# Reshaping a minibinder's interface with phosphoheptose isomerase

The surface that this binder covered on phosphoheptose isomerase from *Syntrophotalea carbinolica* was built mostly from helices and the loops beside them. It offered a phenylalanine, an isoleucine and a methionine for nonpolar packing, set among polar and charged side chains. The binder was a helical miniprotein of 86 residues.

Target sequence: MTTVAIQTYFQELRDVVDRVGREKVDQIRQSVQLLTACLRCGGKVLIMGNGGSAADAQHFAAELVGRFLMERKALPSIALTTDTSILTAVGNDYGFDEIFKRQIEALADPRDVVIGLSTSGMSNNVFHALTAANQVGCKTIGLLGREGGSIASIVDVNLTVPEHHTPYIQTAHGAVLHLFCDLLEKELFTPSGQTE

Starting binder: SKKELSDEERRELAKIFIEAYKAIAEAKGISKKEFIKVAYQINEAAGKGLYDELLDWLKKNSKLSKEEFEGFRKLMKDAIEEARRR

A model of the two together, with the target as the first chain:
């Protein structure tokens, strides 16, 4: 383990995050617009992903239901990654591809926004959930990686981090999700006007 | 088929086919709901290597013209052959 190896990791991560901030402004704006419209109209935010992205989904939902940086009312969000009884029952009875889709079918309303997290863009259980979200009438956002995969082709907002190294993609997703929290709190709970 | 495609290769082909269909769908003004119905079927069938079944389904259930269908069929054939080469 070398100093150069440690420094190189953070330099590469910095370059990925910088690229997102330069290239994905429109997709971030569109995502925040969908989220604020949803929350103003009484909808909720449903979010899912696998592995580390399951934790990211849970983290984001906690920031809405709890708070982020502002003292404000609870905002409705559910991570579909946390109920082990649902996940194992659906996985055992219908298959792992269905573990999020079936929750969308049971819980989603047309006013809702559904966020899918997939660092490959190829996670089939996320793809299935997002097609079900569309069938319900929800708006959909994909936080993706690599070339966006099949998920990029079917979402309303395609936010693909242009990177192949999973840890960098996933870290960038966390940064974007925190920025969503920051921007939507400002949009929903401050007087209209200039943000810094 | 002479060479079995890996799961990853089949998934990549599914992506290629969805994007090809998307270009046609956008040009024709196909609704979002219709696009997603067809994209879902492409994803499932191509991901399992069920290419003849996919073509049969598209002929019966998609809004592709005869020319668009034949173009799509050729694109599929060429992409599958390319994936089978090293």
């Amino acid at each position: 383990m070398t100093t150069v190896a440690i420094q190189t990791y953070f330099q590469e991560l910095r370059d990925v995050v910088d690229r997102v901030g330069r290239e994905k402004v429109d997709q971030i704006r569109q995502s925040v617009q969908l989220l604020t419209a949803c929350l103003r109209c009484g909808g909720k935010v449903l979010i899912m992903g696998n592995g580390g992205s399951a934790a990211d989904a849970q983290h984001f939902a906690a920031e809405l239901v709890g708070r982020f940086l502002m003292e404000r009312k609870a905002l409705p969000s559910i991570a579909l990654t946390t109920d082990t009884s649902i996940l194992t029952a659906v996985g055992n009875d219908y298959g792992f591809d269905e573990i999020f889709k079936r929750q969308i079918e049971a819980l989603a309303d047309p006013r809702d926004v559904v966020i899918g997290l997939s660092t490959s863009g190829m996670s089939n259980n996320v793809f299935h959930a997002l097609t079900a979200a569309n069938q319900v009438g929800c708006k959909t956002i994909g936080l993706l990686g690599r070339e966006g995969g099949s998920i990029a082709s079917i979402v309303d907002v395609n936010l693909t981090v242009p990177e192949h190294h999973t840890p960098y993609i996933q870290t960038a997703h966390g940064a974007v999700l925190h920025l969503f929290c920051d921007l939507l709190e400002k949009e929903l709970f401050t007087p209209s006007g200039q943000t810094e | 088929s002479k060479k079995e495609l890996s799961d990853e290769e089949r998934r990549e082909l599914a992506k290629i086919f969805i994007e090809a269909y998307k270009a046609i769908a956008e040009a024709k003004g196909i609704s979002k709901k219709e696009f997603i119905k067809v994209a879902y079927q492409i994803n499932e069938a191509a991901g399992k290597g069920l290419y003849d079944e996919l073509l049969d389904w598209l002929k019966k259930n998609s809004k592709l013209s005869k020319e668009e269908f034949e173009g799509f069929r050729k694109l599929m054939k060429d992409a599958i052959e390319e994936a089978r080469r090293r």

None of these binders was made or tested, and all structures and binding effects were computed.

In the starting model, the binder's helix 1 lay across target Met122, Phe127, Gly149 and Ser153, while its helix 2 followed the target helix from Asn124 to Asn134 and also reached Ile154 and Asp156. Each variant was built on the incumbent, the best design so far, and its substitutions were carried forward only if it was predicted to do better.

## Helix 2 and the surface around target Phe127

I'd call A39I/Y40M a loser for predicted binding, by a wide margin. In the starting design, binder Ala39 only grazed target Phe127 and Ile154, while binder Tyr40 rested against target His128 and Thr131. The variant could not be placed reliably on the target, so it had no new contacts to read. A branched isoleucine may have needed more room than was available, or a flexible methionine may have been a poor replacement for a flat ring.

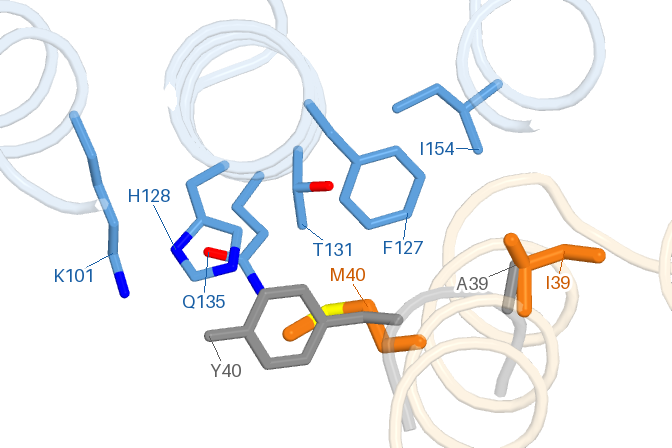
A39I/Y40M is shown with old side chains in gray, new ones in orange and target residues, including Phe127, His128, Thr131 and Ile154, in blue. Dashes in these pictures mark polar contacts in a single prediction; a bond that most other predictions lack is treated as absent in the text.

The binder was next changed by K32R/N43H, with no net effect on computed binding. Binder Arg32 kept the lysine's salt bridge to target Asp156 and added hydrogen bonds to target Asn134 and the backbone of Ile154, as arginine's broad guanidinium group allows. Binder His43, like the asparagine before it, hydrogen-bonded to target Asn124 and lay against Phe127. Elsewhere, binder Lys15 gained a hydrogen bond to the backbone of target Gly149. The richer network brought no evident advantage, and the starting design remained the incumbent.

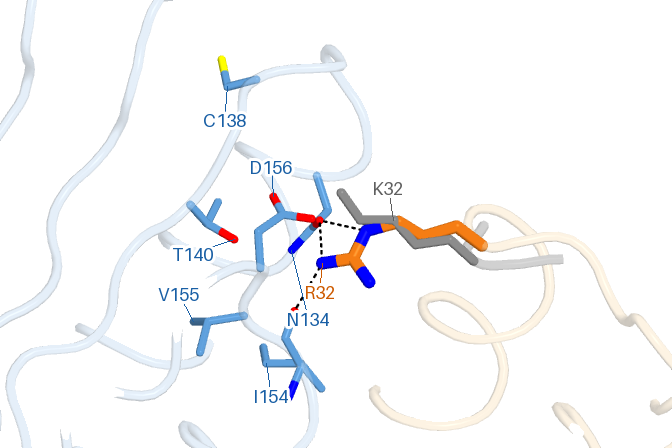
K32R is shown with target residues including Asn134, Ile154 and Asp156.

N43S against the incumbent gave the incumbent a large advantage in predicted binding. Binder Ser43 still met target Phe127, but the hydrogen bond that asparagine had made to target Asn124 was gone. Serine is polar too, but shorter, and probably could not span the gap. Because this substitution came alone, it suggested that position 43 needed reach as well as polarity.

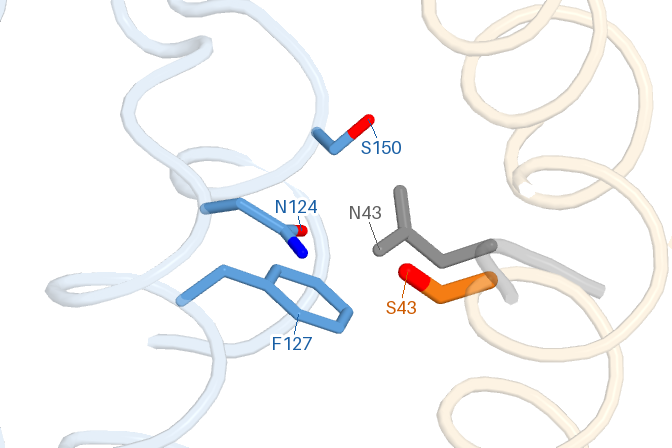
N43S is shown with target Asn124, Phe127 and Ser150.

For the modelled complex, R11K/A39L was a strongly affinity-reducing change. Binder Arg11 had only brushed target Met122 and Ser150, and binder Ala39 had been just within reach of target Phe127 and Ile154. No trustworthy arrangement of the complex emerged for the variant. Position 39 had again been enlarged, which made crowding a plausible cause, though the lysine could not be ruled out.

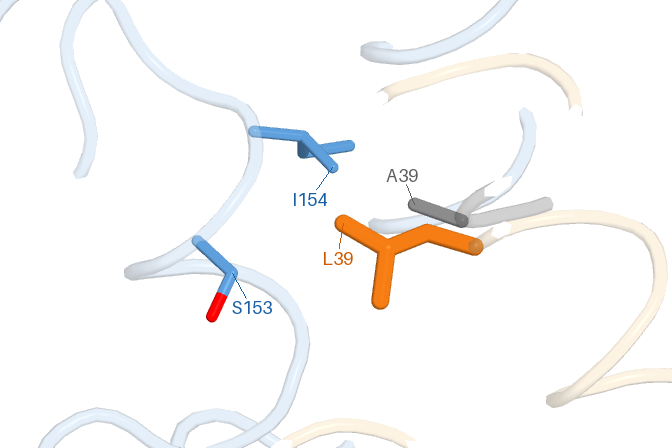
A39L is shown with target Ser153 and Ile154.

The prediction for K33Y/E44P placed it far below the incumbent. Binder Lys33 had made marginal contact with target Asn134 and Gln135, whereas binder Glu44 had both leaned on target His128 and hydrogen-bonded to it. The variant's position on the target was uncertain. Proline cannot make that side-chain hydrogen bond, and it lacks the backbone amide hydrogen that helps hold a helix together. It was the likelier culprit, although the bulky tyrosine may have contributed.

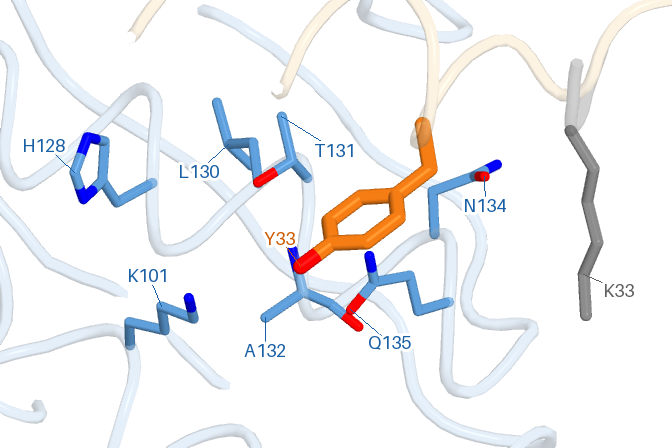
K33Y is shown with the variant laid onto the earlier design's pose, among target residues including Thr131, Asn134 and Gln135.

Versus the incumbent, K33A was predicted to bind about equally well. Shortening binder Lys33 removed its faint contact with target Asn134 and Gln135, and alanine found no lasting partner. The lysine apparently contributed little, and the starting design stayed in place.

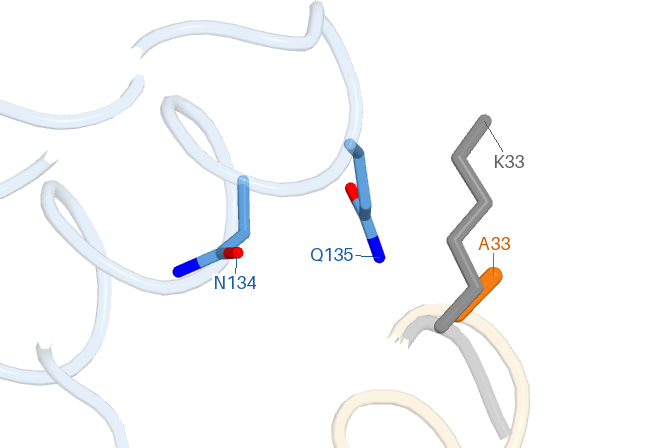
K33A is shown with target Asn134 and Gln135.

I'd call I18Q/N43W a heavy loser for computed binding. Binder Ile18, on helix 1, and Asn43, on helix 2, had both rested on target Phe127, with Asn43 also bonding to target Asn124. The variant yielded no dependable binding mode. Glutamine put a polar amide where a hydrocarbon had met the ring, and tryptophan put a very large side chain where a compact one had fitted. Either could have spoiled the fit.

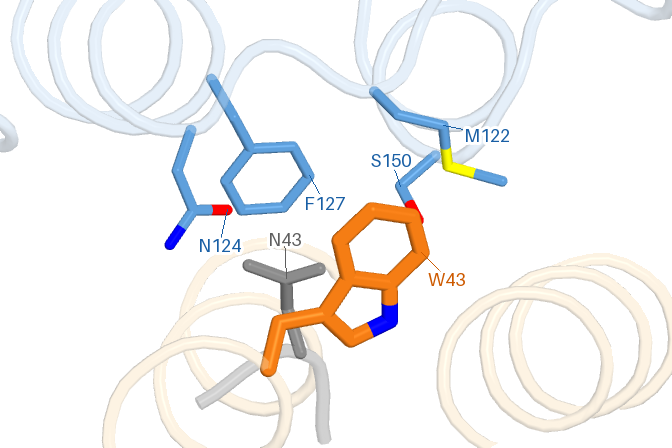
N43W is shown with the variant laid onto the earlier design's pose, beside target Met122, Asn124, Phe127 and Ser150.

## In and around the target's loops

The binder was then changed by K15A/K32R, and what followed was enhanced binding in the prediction. Binder Lys15 had lain against target Met122 and Gly149, and alanine kept only the contact with Gly149. Nearby, binder Glu12 settled against target Met122, and binder Glu8 formed a salt bridge with target Arg146. Binder Arg32 again retained the salt bridge to target Asp156 while adding hydrogen bonds to Asn134 and the Ile154 backbone.

Glycine has no side chain, so a small residue opposite it may have let helix 1 sit more comfortably against the loops. Neither substitution was tried alone, however, so the gain belonged to the pair. K15A/K32R became the incumbent.

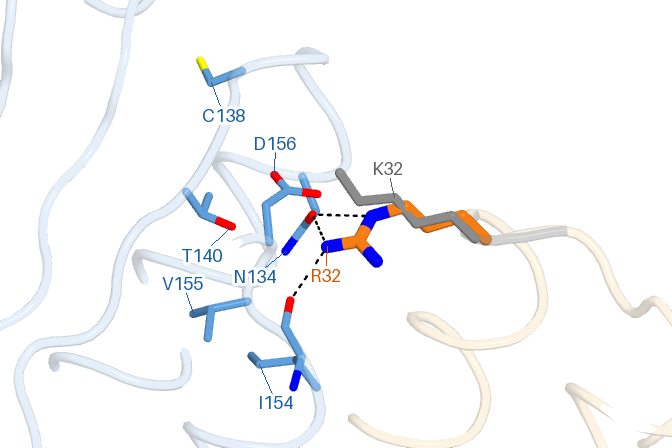
K32R is shown beside target residues including Asn134, Thr140, Ile154 and Asp156.

E19K against this new incumbent gave the advantage in predicted binding to the variant. Binder Glu19 had hydrogen-bonded to target Ser153 in the starting design, but in the incumbent it only skimmed that residue, as did the new lysine. The contacts did not explain the gain. Reversing the charge might have improved longer-range electrostatics or the binder's own stability. E19K was carried forward with K15A/K32R.

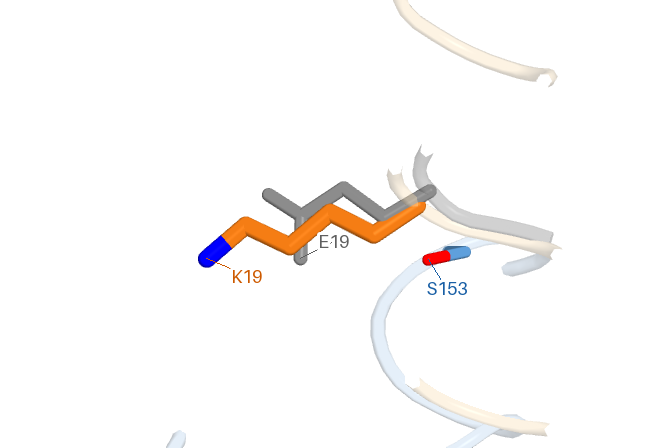
E19K is shown with target Ser153.

In the modelled complex, E8D was an affinity-neutral change. Aspartate kept the negative charge of binder Glu8 but was one methylene group shorter, and the salt bridge to target Arg146 disappeared with nothing in its place. Salt bridges at a protein's surface often yield little because water already satisfies both charges, which may have been the case here. The incumbent was retained.

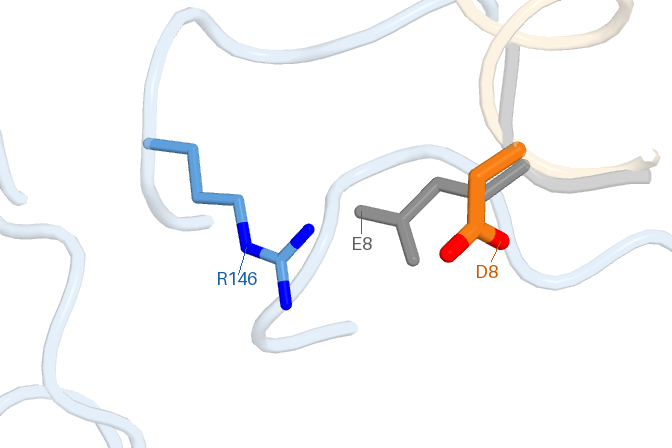
E8D is shown with target Arg146.

Computed binding placed E8I level with the incumbent. Binder Ile8 had no charge to pair with target Arg146 and made no persistent contact of its own. This strengthened the inference that the salt bridge was dispensable, but with no gain to be had, Glu8 stayed in the binder.

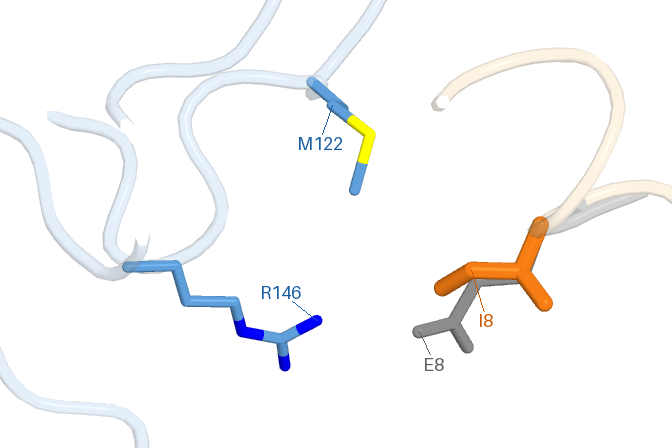
E8I is shown with target Met122 and Arg146.

## The contact helices and the scaffold behind them

Versus the incumbent, I36T/A39L was predicted to bind far worse. Binder Ile36 had nestled against target Thr131, Asn134 and Ile154, whereas the smaller, more polar threonine reached only Thr131. Binder Leu39 pressed on target Ile154, which alanine had scarcely met. Meanwhile, binder Phe35 lost its packing against target Ser153 and Ile154, and binder Glu44 lost its packing against target His128.

These wider losses suggested that leucine propped helix 2 away from the surface. That reading fitted the poor showing of every variant that enlarged position 39, although each carried another substitution, and here the loss of isoleucine could also have mattered.

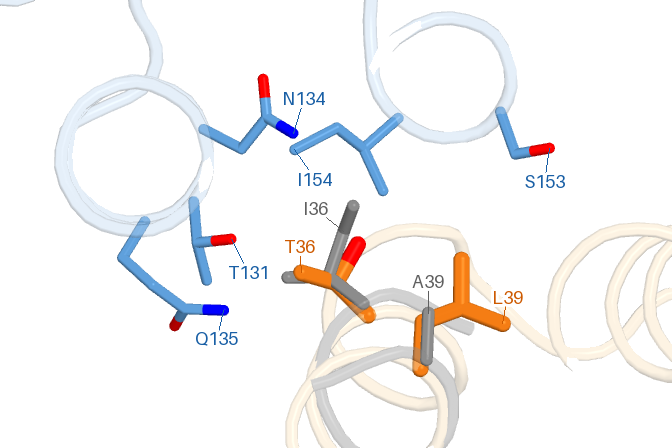
I36T/A39L is shown with target Thr131, Asn134, Gln135, Ser153 and Ile154.

I'd call R11A neutral for predicted binding. In the incumbent, binder Arg11 lay against target Met122, and alanine preserved that contact. The part of the residue nearest the backbone seemed sufficient, with little need for the long chain or its charge. The substitution was not adopted.

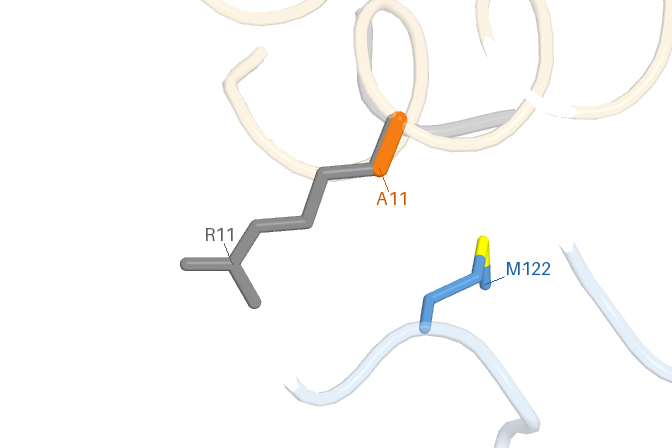
R11A is shown with target Met122.

Changing the binder by E8L had no net effect on modelled binding. Binder Leu8 gave up the salt bridge and made only glancing contact with target Met122 and Arg146. Acidic and nonpolar side chains had fared alike at this position, and the incumbent stood.

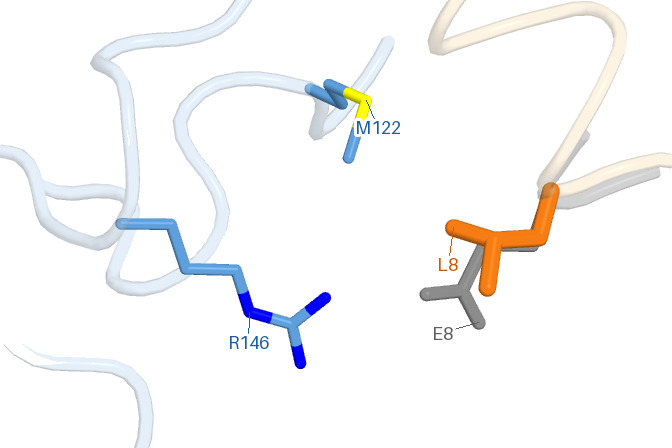
E8L is shown with target Met122 and Arg146.

R32N/F35M against the incumbent was a tie in predicted binding. Binder Asn32 lost the arginine's hydrogen bonds and salt bridge, remaining only loosely in touch with target Asn134 and Asp156. Binder Met35 just grazed target Ser153, where phenylalanine had covered both Ser153 and Ile154. The thinner contacts did not account for the tie, a reminder that a visible interaction need not be an important one. Neither substitution was kept.

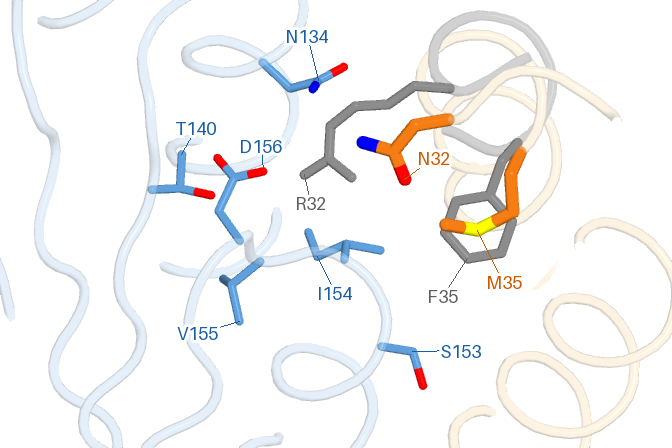
R32N/F35M is shown with target residues including Asn134, Ser153, Ile154 and Asp156.

For the computed complex, A14R/I18A was a sharply affinity-reducing change. Binder Ala14 had lightly touched target Ser150, while arginine lay along target Met122 and hydrogen-bonded to its backbone and to Asn124. Binder Ala18 lost the isoleucine's packing against target Phe127 and Ser150, merely brushing Ser153. Binder Glu8 and Glu12 parted from target Arg146 and Met122, respectively, and binder Glu44 no longer sat near the like charge of target Asp97.

The new hydrogen bonds evidently did not offset the damage. Alanine may have left a hollow beside target Phe127, or arginine may have displaced helix 1.

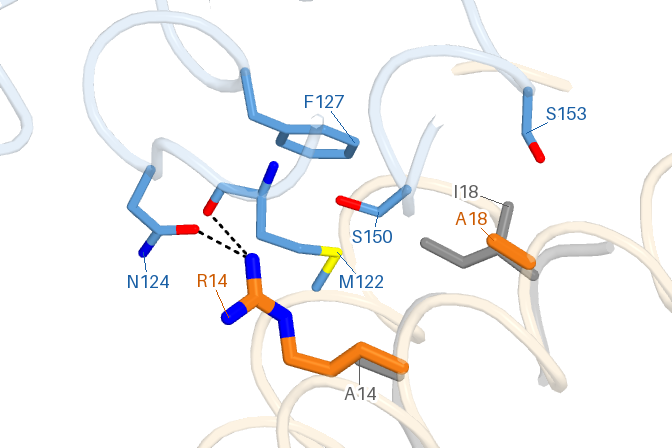
A14R/I18A is shown with target Met122, Asn124, Phe127, Ser150 and Ser153.

The prediction for R32N alone placed it level with the incumbent. Binder Asn32 hydrogen-bonded to target Asn134 but lost the arginine's links to target Asp156 and the Ile154 backbone. Arginine stayed in the incumbent, yet its network appeared unnecessary in this background.

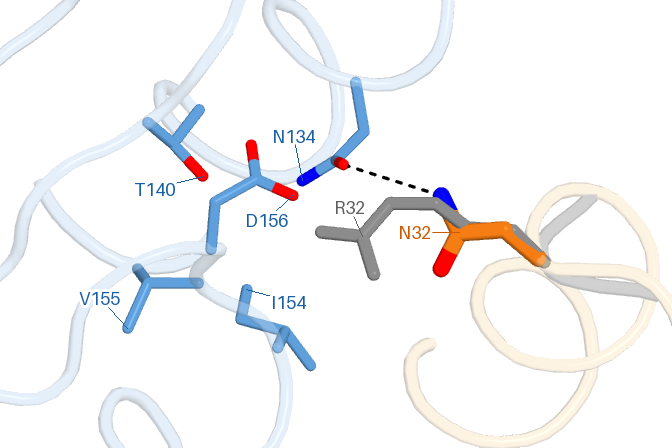
R32N is shown with target residues including Asn134, Ile154 and Asp156.

Versus the incumbent, E68D was expected to bind about as well. Binder position 68 lay on helix 4, where neither glutamate nor aspartate engaged the target in any sustained way. A conservative substitution outside the interface presumably had little to act on, and it was not retained.

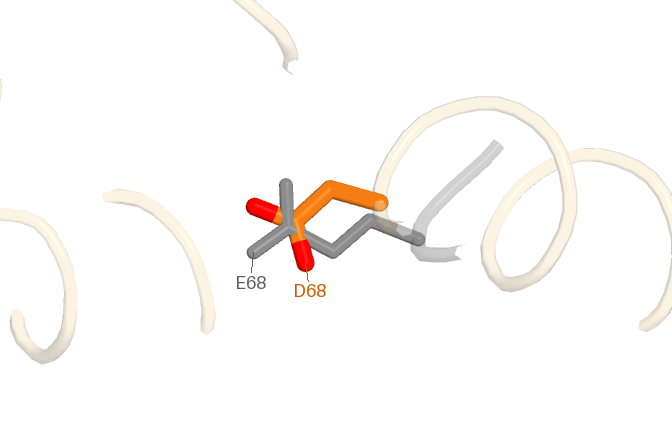
E68D is shown with no target residue close enough to be drawn.

## The interface as a whole

The best design overall was K15A/E19K/K32R, which was predicted to bind far better than the starting design.

Final binder: SKKELSDEERRELAAIFIKAYKAIAEAKGISRKEFIKVAYQINEAAGKGLYDELLDWLKKNSKLSKEEFEGFRKLMKDAIEEARRR

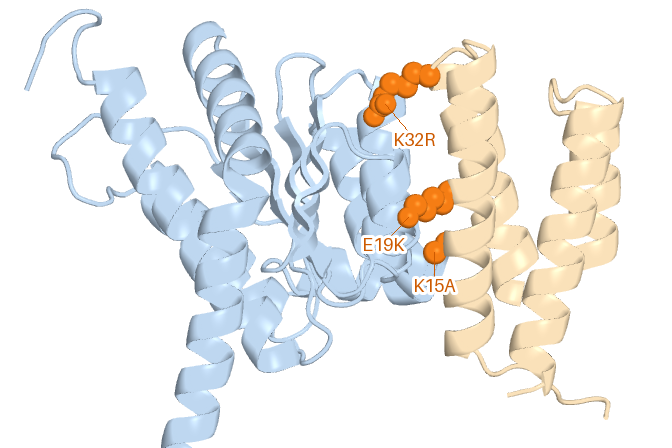
The whole final complex is shown with the target in pale blue, the binder in pale orange and the side chains changed by K15A/E19K/K32R as orange spheres.

The predictions favored a close fit around target Phe127 and its neighbors. The clearest requirement was at binder position 43, for a polar side chain long enough to hydrogen-bond to target Asn124. Asparagine served, also bonding to target Ser150 in the final model, and histidine appeared tolerable. Evidence from paired substitutions supported keeping nonpolar Ile18 against target Phe127, Ile36 against target Thr131 and Ile154, and aromatic Tyr40 and hydrogen-bonding Glu44 against target His128, with a small alanine at binder position 39.

Around that core, the predictions favored the binder's Ala15 together with Arg32, and lysine over glutamate at position 19. Binder positions 8, 11, 32, 33, 35 and 68 each accepted at least one alternative, and the salt bridges to target Arg146 and Asp156 each seemed optional. The predictions argued against shortening binder Asn43 to serine and, less certainly because the substitutions came in pairs, against added bulk at 14, 39 or 43, smaller or more polar residues at 18 or 36, and proline at 44.